# Shaping a minibinder against YbeY

A tryptophan on one of the target's helices is the landmark of this site on YbeY, a bacterial endoribonuclease. Nearby strands and loops mix hydrophobic side chains with many acidic ones.

Target sequence: MSVDIMNESDTPVDEVEFVALARHVLDAMFVHPQAELEIRFVTTDVMTELHEQWLDEPGPTDVMSFPIDELRPGTEAEPSDEGMLGAVVLCPEVAAAQAREAGHSAVEEMLLLTTHGILHLLGYDHAEAAEEKEMFDLQRQLLLTFLAGA

Starting minibinder, 93 residues: SDAMIFIALLYILKNKKLQKEYIKELKSLKDKKIADEIIKELEKYLKNGGSYNEFSEFVVKKVKLLSEEDKKKFMEFIEKVGDEEPKKFLKVR

Backbone model:
Amino acid sequence: MSVDIMNESDTPVDEVEFVALARHVLDAMFVHPQAELEIRFVTTDVMTELHEQWLDEPGPTDVMSFPIDELRPGTEAEPSDEGMLGAVVLCPEVAAAQAREAGHSAVEEMLLLTTHGILHLLGYDHAEAAEEKEMFDLQRQLLLTFLAGA
Amino acid sequence: SDAMIFIALLYILKNKKLQKEYIKELKSLKDKKIADEIIKELEKYLKNGGSYNEFSEFVVKKVKLLSEEDKKKFMEFIEKVGDEEPKKFLKVR
Repeated sequence: MSVDIMNESDTPVDEVEFVALARHVLDAMFVHPQAELEIRFVTTDVMTELHEQWLDEPGPTDVMSFPIDELRPGTEAEPSDEGMLGAVVLCPEVAAAQAREAGHSAVEEMLLLTTHGILHLLGYDHAEAAEEKEMFDLQRQLLLTFLAGA
Repeated sequence: SDAMIFIALLYILKNKKLQKEYIKELKSLKDKKIADEIIKELEKYLKNGGSYNEFSEFVVKKVKLLSEEDKKKFMEFIEKVGDEEPKKFLKVR
């Protein structure tokens, strides 16, 4: 099993849906079928602990990505290497607050954040305007195609 | 927290220097039986692979059985792993 979910938050999560989203993103990015990914949902307190310990930033955040093997997207002809992609850690309480401000559901926000987190594990970033456009365009495309096939 | 141990173990599994330091830290604990069980579980996982969740849950369970002194020492090491690898973590927005 290449995608594992652990819900350590107080918010119910449809784990089947998040596994399906993760598989969709990894397949679309030509990641090796045996590459491993962990997705964790945590409370605000746990996210605050992680955020302070690993980034020296106070308070919680919505998502953190912990790359391990620094895998990169493959191509149709040559999938990525096998390995441990890493972990994506989400805080549903923070996501819900952000979803309200953005005008969509908490589930939609978490699907978006999960997609975003996986792209970070694959080496995408948004520090520069060109990087931001590429990453966010891809993120939108992946999420829209996932939702259309649901 | 359990999430702190889980995340740190991911980095320990991929870094031989951290593996050596982890084993050294475990050998310094007073509860030699629990420390040896945790070391053996690491060695088993490195040799045979398997479920990361089962591996990490085993470690979390054993840590909870440690004395408060040993638990504090173990968690201090776990926190140091974050200090060595902080630049790989990305916030969203």

The starting binder meets that tryptophan, W54, with helices 1 and 5. Its helix 4 reaches a target strand, and its C-terminal tail lies against target H116 and H120. All structures and binding effects described here are computed, not measured. Each mutant is made from, and compared with, the reference, meaning the best design so far.

## The binder's C-terminal half

What does L90A do at the start of the binder's tail?

Prediction: Computed affinity rises, and this mutant becomes the reference. The leucine rests against target H120, whereas the alanine sits against target L55 and F66. Binder D83 also gains a hydrogen bond to target Q53. The smaller side chain may let this segment settle onto the hydrophobic patch.

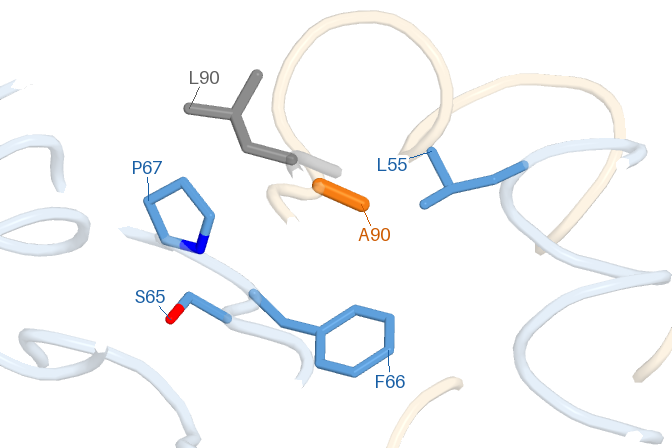
L90A near target L55, S65, F66 and P67, with the old binder laid onto the new pose, the old side chain gray, the new one orange and target residues blue. These views use one predicted model apiece and draw its polar contacts as dashes; the text counts only contacts that most of the models share.

How does E57F, in binder helix 4, fare?

Prediction: Expected affinity holds about level, so the reference stays. The glutamate lies against target M6, but the phenylalanine finds no lasting partner. Elsewhere, binder I7 gains contact with target L50 while binder S1 loses its hydrogen bond to target E49, among other shifts that may cancel out.

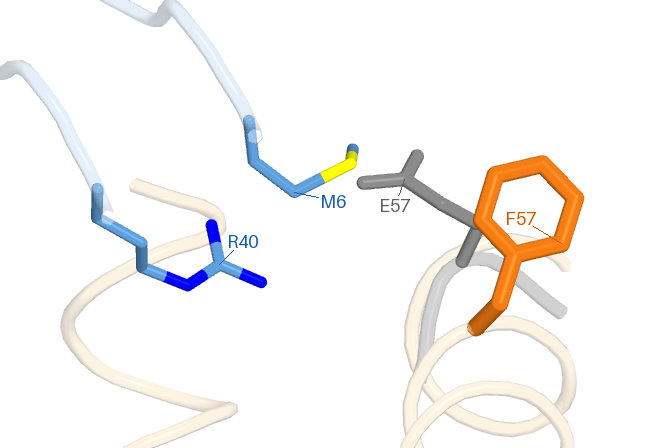
E57F with target M6 and R40.

What follows from pairing E79K and F89R in binder helix 5?

Prediction: The pair is predicted to boost binding, and both mutations are carried forward. Like the phenylalanine, R89 touches target P67, but it adds hydrogen bonds to the backbone of target P67 and I68 and a salt bridge with E70. The backbone hydrogen bond from binder position 79 moves from target Q53 to W54. Arginine seems well suited to the acidic loop, although neither mutation is tested alone.

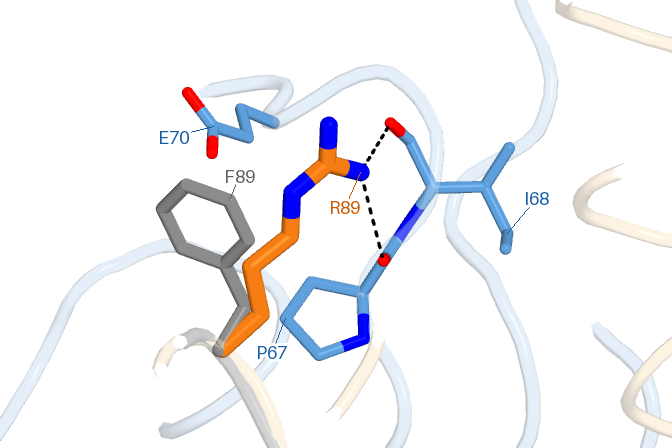
F89R with target P67, I68 and E70.

What about F74Y with R89K, in the same helix?

Prediction: Modelled affinity hardly moves, and neither mutation is kept. Binder position 74 has no steady target contact with either ring. K89 only grazes target S65, P67 and E70, giving up the arginine's hydrogen bonds and salt bridge. New contacts elsewhere, including binder Y11 against target W54, may compensate.

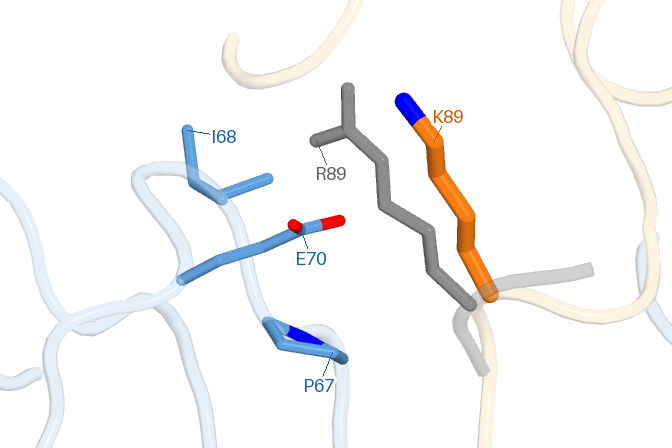
R89K with target P67, I68 and E70.

## Along binder helices 1 and 5

What happens when binder helix 1 takes A3N and K14I?

Prediction: Computed affinity falls sharply, and the reference stands. Where the alanine makes only glancing contact, N3 hydrogen-bonds to target E8 and R40 and touches V46. I14 still meets target I68 but loses the lysine's contact with M84 and its salt bridge with D69. The backbone of binder K79 also loses its bond to target W54. The missing salt bridge is a plausible cause, but the two mutations cannot be separated.

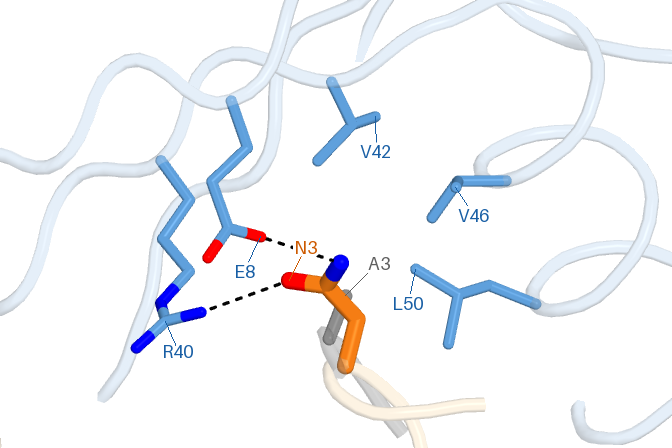
A3N with target E8, R40, V42, V46 and L50.

How does the binder respond to G82Y in helix 5?

Prediction: This mutation is expected to reduce affinity greatly and is dropped. The glycine just brushes target W54, while the tyrosine presses against both Q53 and W54. Binder M4 loses contact with W54, and the K79 backbone bond to it disappears. The added ring probably crowds the arrangement around the tryptophan.

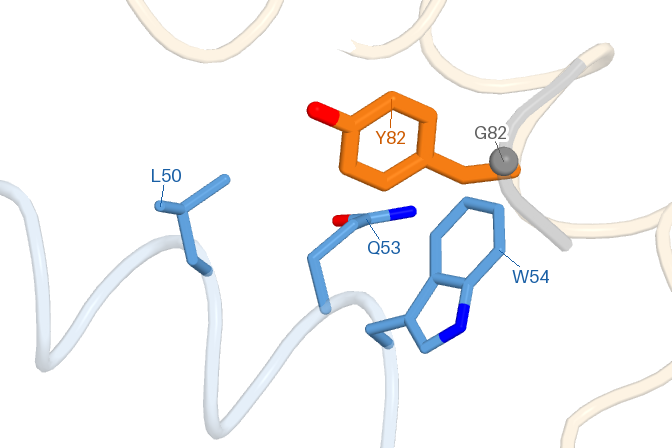
G82Y with target L50, Q53 and W54.

And I78W, a turn earlier in that helix?

Prediction: It is predicted to diminish binding severely, so the isoleucine stays. Binder I78 lies at the edge of target W54, and its replacement makes no stable contact with the target. Binder K87 loses its packing against W54, the K79 backbone loses its bond there, and binder E57 leaves target M6. The bulk may disturb how the binder's helices sit.

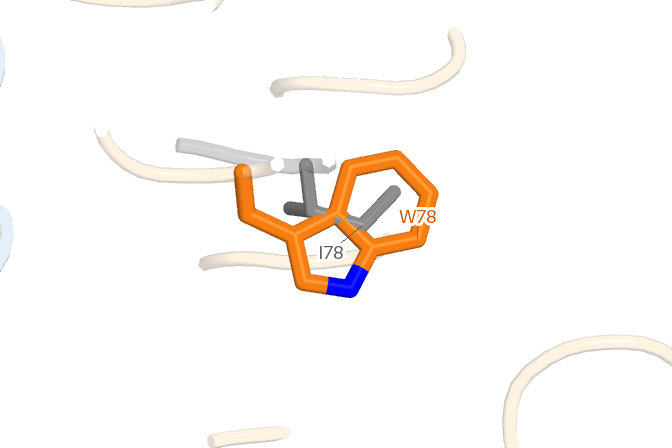
I78W, with no target residue close enough to be drawn.

## The target's strands and the W54 helix

What is the effect of S56W in binder helix 4?

Prediction: Expected affinity is essentially unchanged, and the serine is retained. The tryptophan reaches target M6 and R40, where the serine has no steady partner. However, binder Y52 leaves target E38 and binder E57 leaves target M6, so the mutant appears to trade existing packing for new.

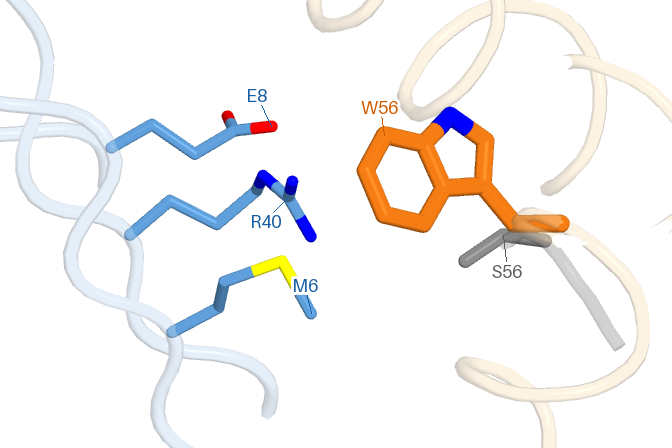
S56W with target M6, E8 and R40.

How do L13V in binder helix 1 and Y52I in helix 4 perform together?

Prediction: They are expected to enhance affinity, and both enter the reference. V13 gives up the leucine's faint contact with target M84, while I52 lies against target E38 as the tyrosine does. Binder N53 gains a hydrogen bond to target R40, and binder K14 loses packing against target D69. Smaller side chains may improve the fit, but the contacts do not show which mutation matters.

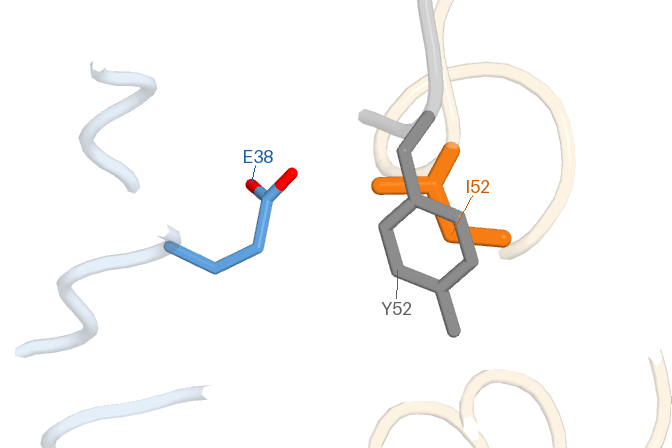
Y52I with target E38.

What does A8E change in binder helix 1?

Prediction: Modelled affinity falls, and the alanine remains. The glutamate leans on target W54, which the alanine scarcely reaches. Binder Y11 gains contact with target W54 and F66, but binder M4 loses W54, and the K79 backbone bond shifts to target Q53. A longer, charged side chain probably suits this aromatic surface poorly.

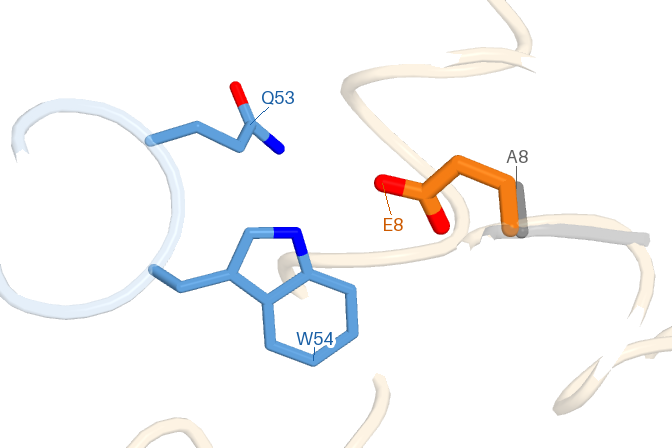
Binder mutation A8E with target Q53 and W54.

## The binder's tail and the end of helix 5

What comes of K91S and R93K in the binder's tail?

Prediction: Computed affinity stays about the same, and the reference is unchanged. Binder K91 pairs backbone to backbone with target S65, touches H120 and forms a salt bridge with D125. Binder R93 forms salt bridges with target D62 and E109, lies against L113 and H116, and bonds through its backbone to H126. Their replacements only skim the target. The contacts do not explain why losing so much matters so little.

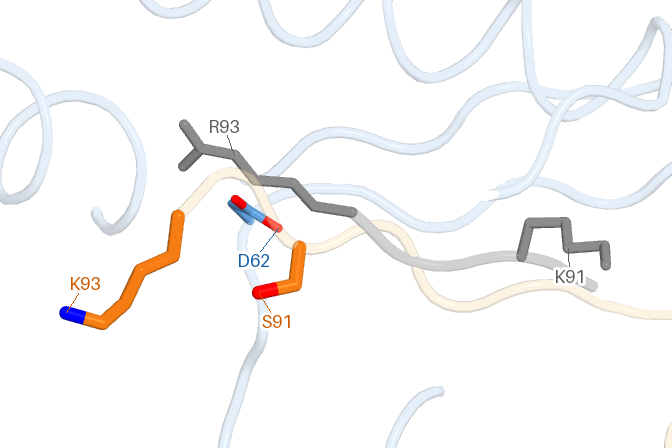
R93K and K91S with target D62, the old binder laid onto the new pose.

How does P86A, in binder helix 5, compare with the reference?

Prediction: The mutation is predicted to boost binding and is carried forward. The proline hardly reaches target W54, whereas the alanine nestles against both W54 and F66. Alanine restores a backbone NH and favors a regular helix, which may help its methyl group approach these rings.

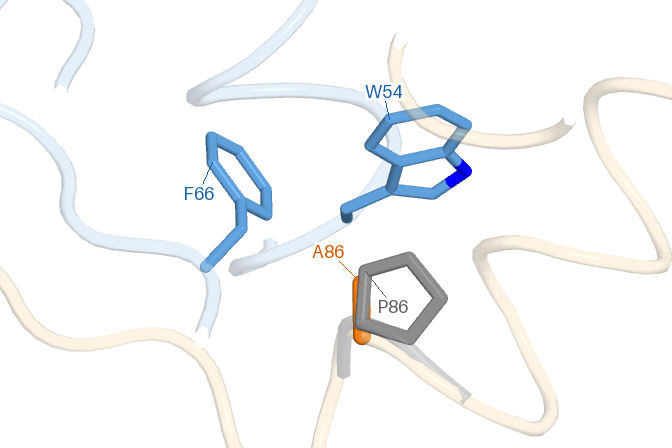
P86A with target W54 and F66.

What if the binder takes D2N in helix 1 and D83K in helix 5?

Prediction: Little change in affinity is expected, and both aspartates stay. N2 removes a close approach of like charges with target E8. K83 replaces the aspartate's hydrogen bond to target Q53 with one to that residue's backbone, touches W54 and forms a salt bridge with D56. These apparent gains may be offset as binder M4 loses packing against target L50, and binder K79 against target Q53.

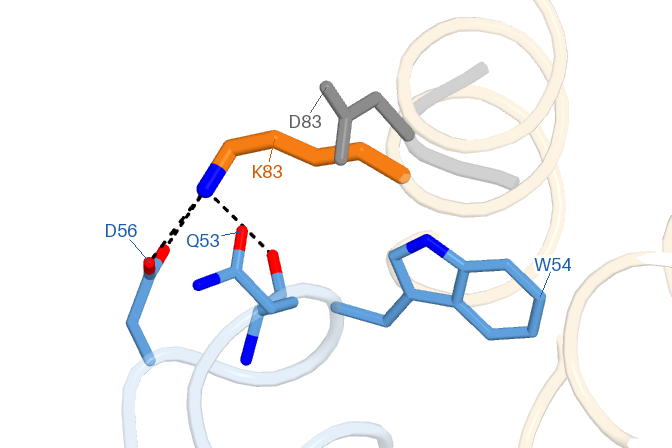
D83K with target Q53, W54 and D56.

## The faces of binder helices 1 and 4

Where does L10M, in binder helix 1, leave the design?

Prediction: Modelled affinity remains level, so the leucine is kept. Both side chains rest on target I68 and M84, and the methionine also reaches target A87. This patch seems to accept either hydrophobic residue.

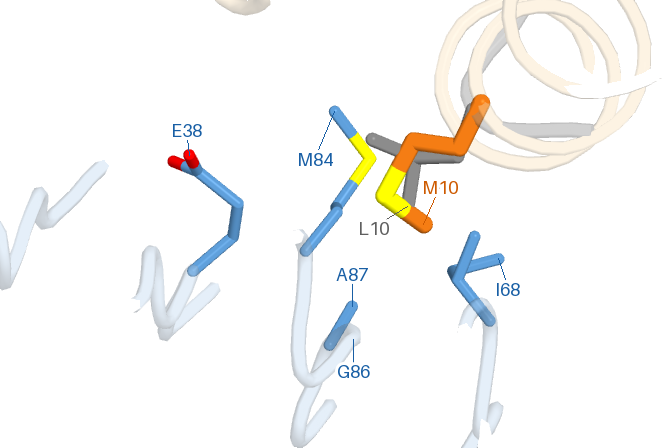
L10M with target E38, I68, M84, G86 and A87.

What results from I7V in binder helix 1 with K87A in helix 5?

Prediction: The pair is predicted to leave binding much as it is, and is not adopted. V7 preserves the isoleucine's contacts with target W54 and F66. A87 loses the lysine's salt bridge with target D56 and only brushes W54 and L55. That bridge may contribute little, or other changes may mask its loss.

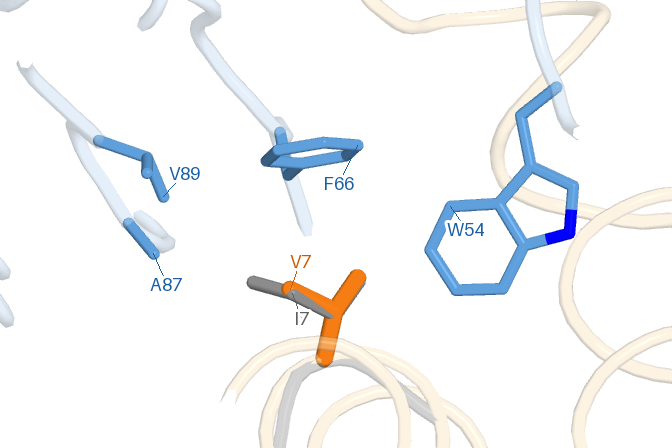
I7V with target W54, F66, A87 and V89.

What does N53M do in binder helix 4?

Prediction: Expected affinity barely shifts, and the asparagine stays. It touches target M6 and hydrogen-bonds to R40, while the methionine lies along target D4, I5 and M6. Broader packing on the strand appears to balance the lost polar contact.

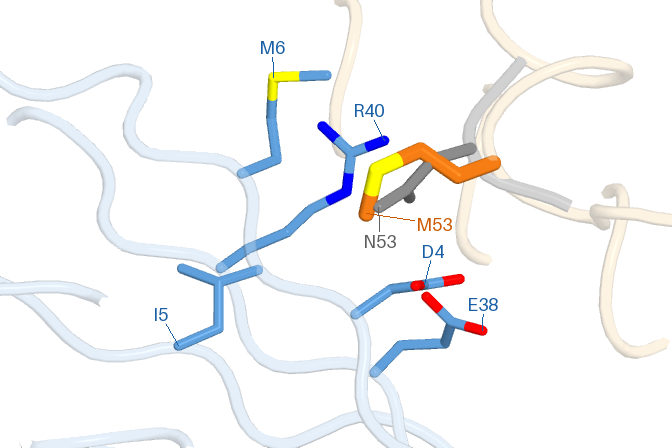
N53M with target D4, I5, M6, E38 and R40.

## The whole interface

The best design overall carries L13V, Y52I, E79K, P86A, F89R and L90A, and its predicted affinity is far above that of the start. Its interface is modelled with confidence.

Final sequence: SDAMIFIALLYIVKNKKLQKEYIKELKSLKDKKIADEIIKELEKYLKNGGSINEFSEFVVKKVKLLSEEDKKKFMEFIKKVGDEEAKKRAKVR

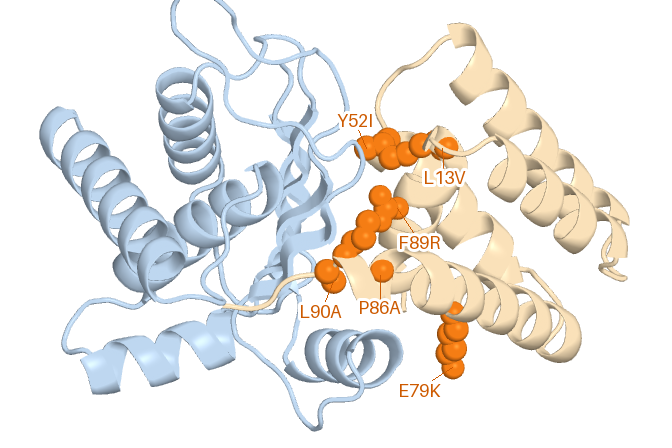
The final complex, with the target pale blue, the binder pale orange and the side chains that differ from the start as orange spheres.

What does this target want from a binder?

The predictions favor compact hydrophobic side chains around target W54 and F66: alanine at binder positions 86 and 90, alongside M4 and an isoleucine or valine at 7. Leucine or methionine at binder position 10 covers target I68 and M84.

Around this core, the favored design places binder K14 and R89 opposite target D69 and E70, with the K79 backbone bonded to W54, although these positions are only varied in pairs. On the target's strands, binder F6 and I52 meet E38, and binder N53 bonds to R40. Larger hydrophobic residues at binder positions 53, 56 and 57 bring no predicted gain, and the tail's salt bridges appear dispensable.

The predictions argue against large aromatic residues at binder positions 78 and 82, glutamate at 8, and A3N combined with K14I. Each of those mutants loses the K79 backbone bond to target W54, which suggests that preserving the fit around the tryptophan matters more than adding contacts to it.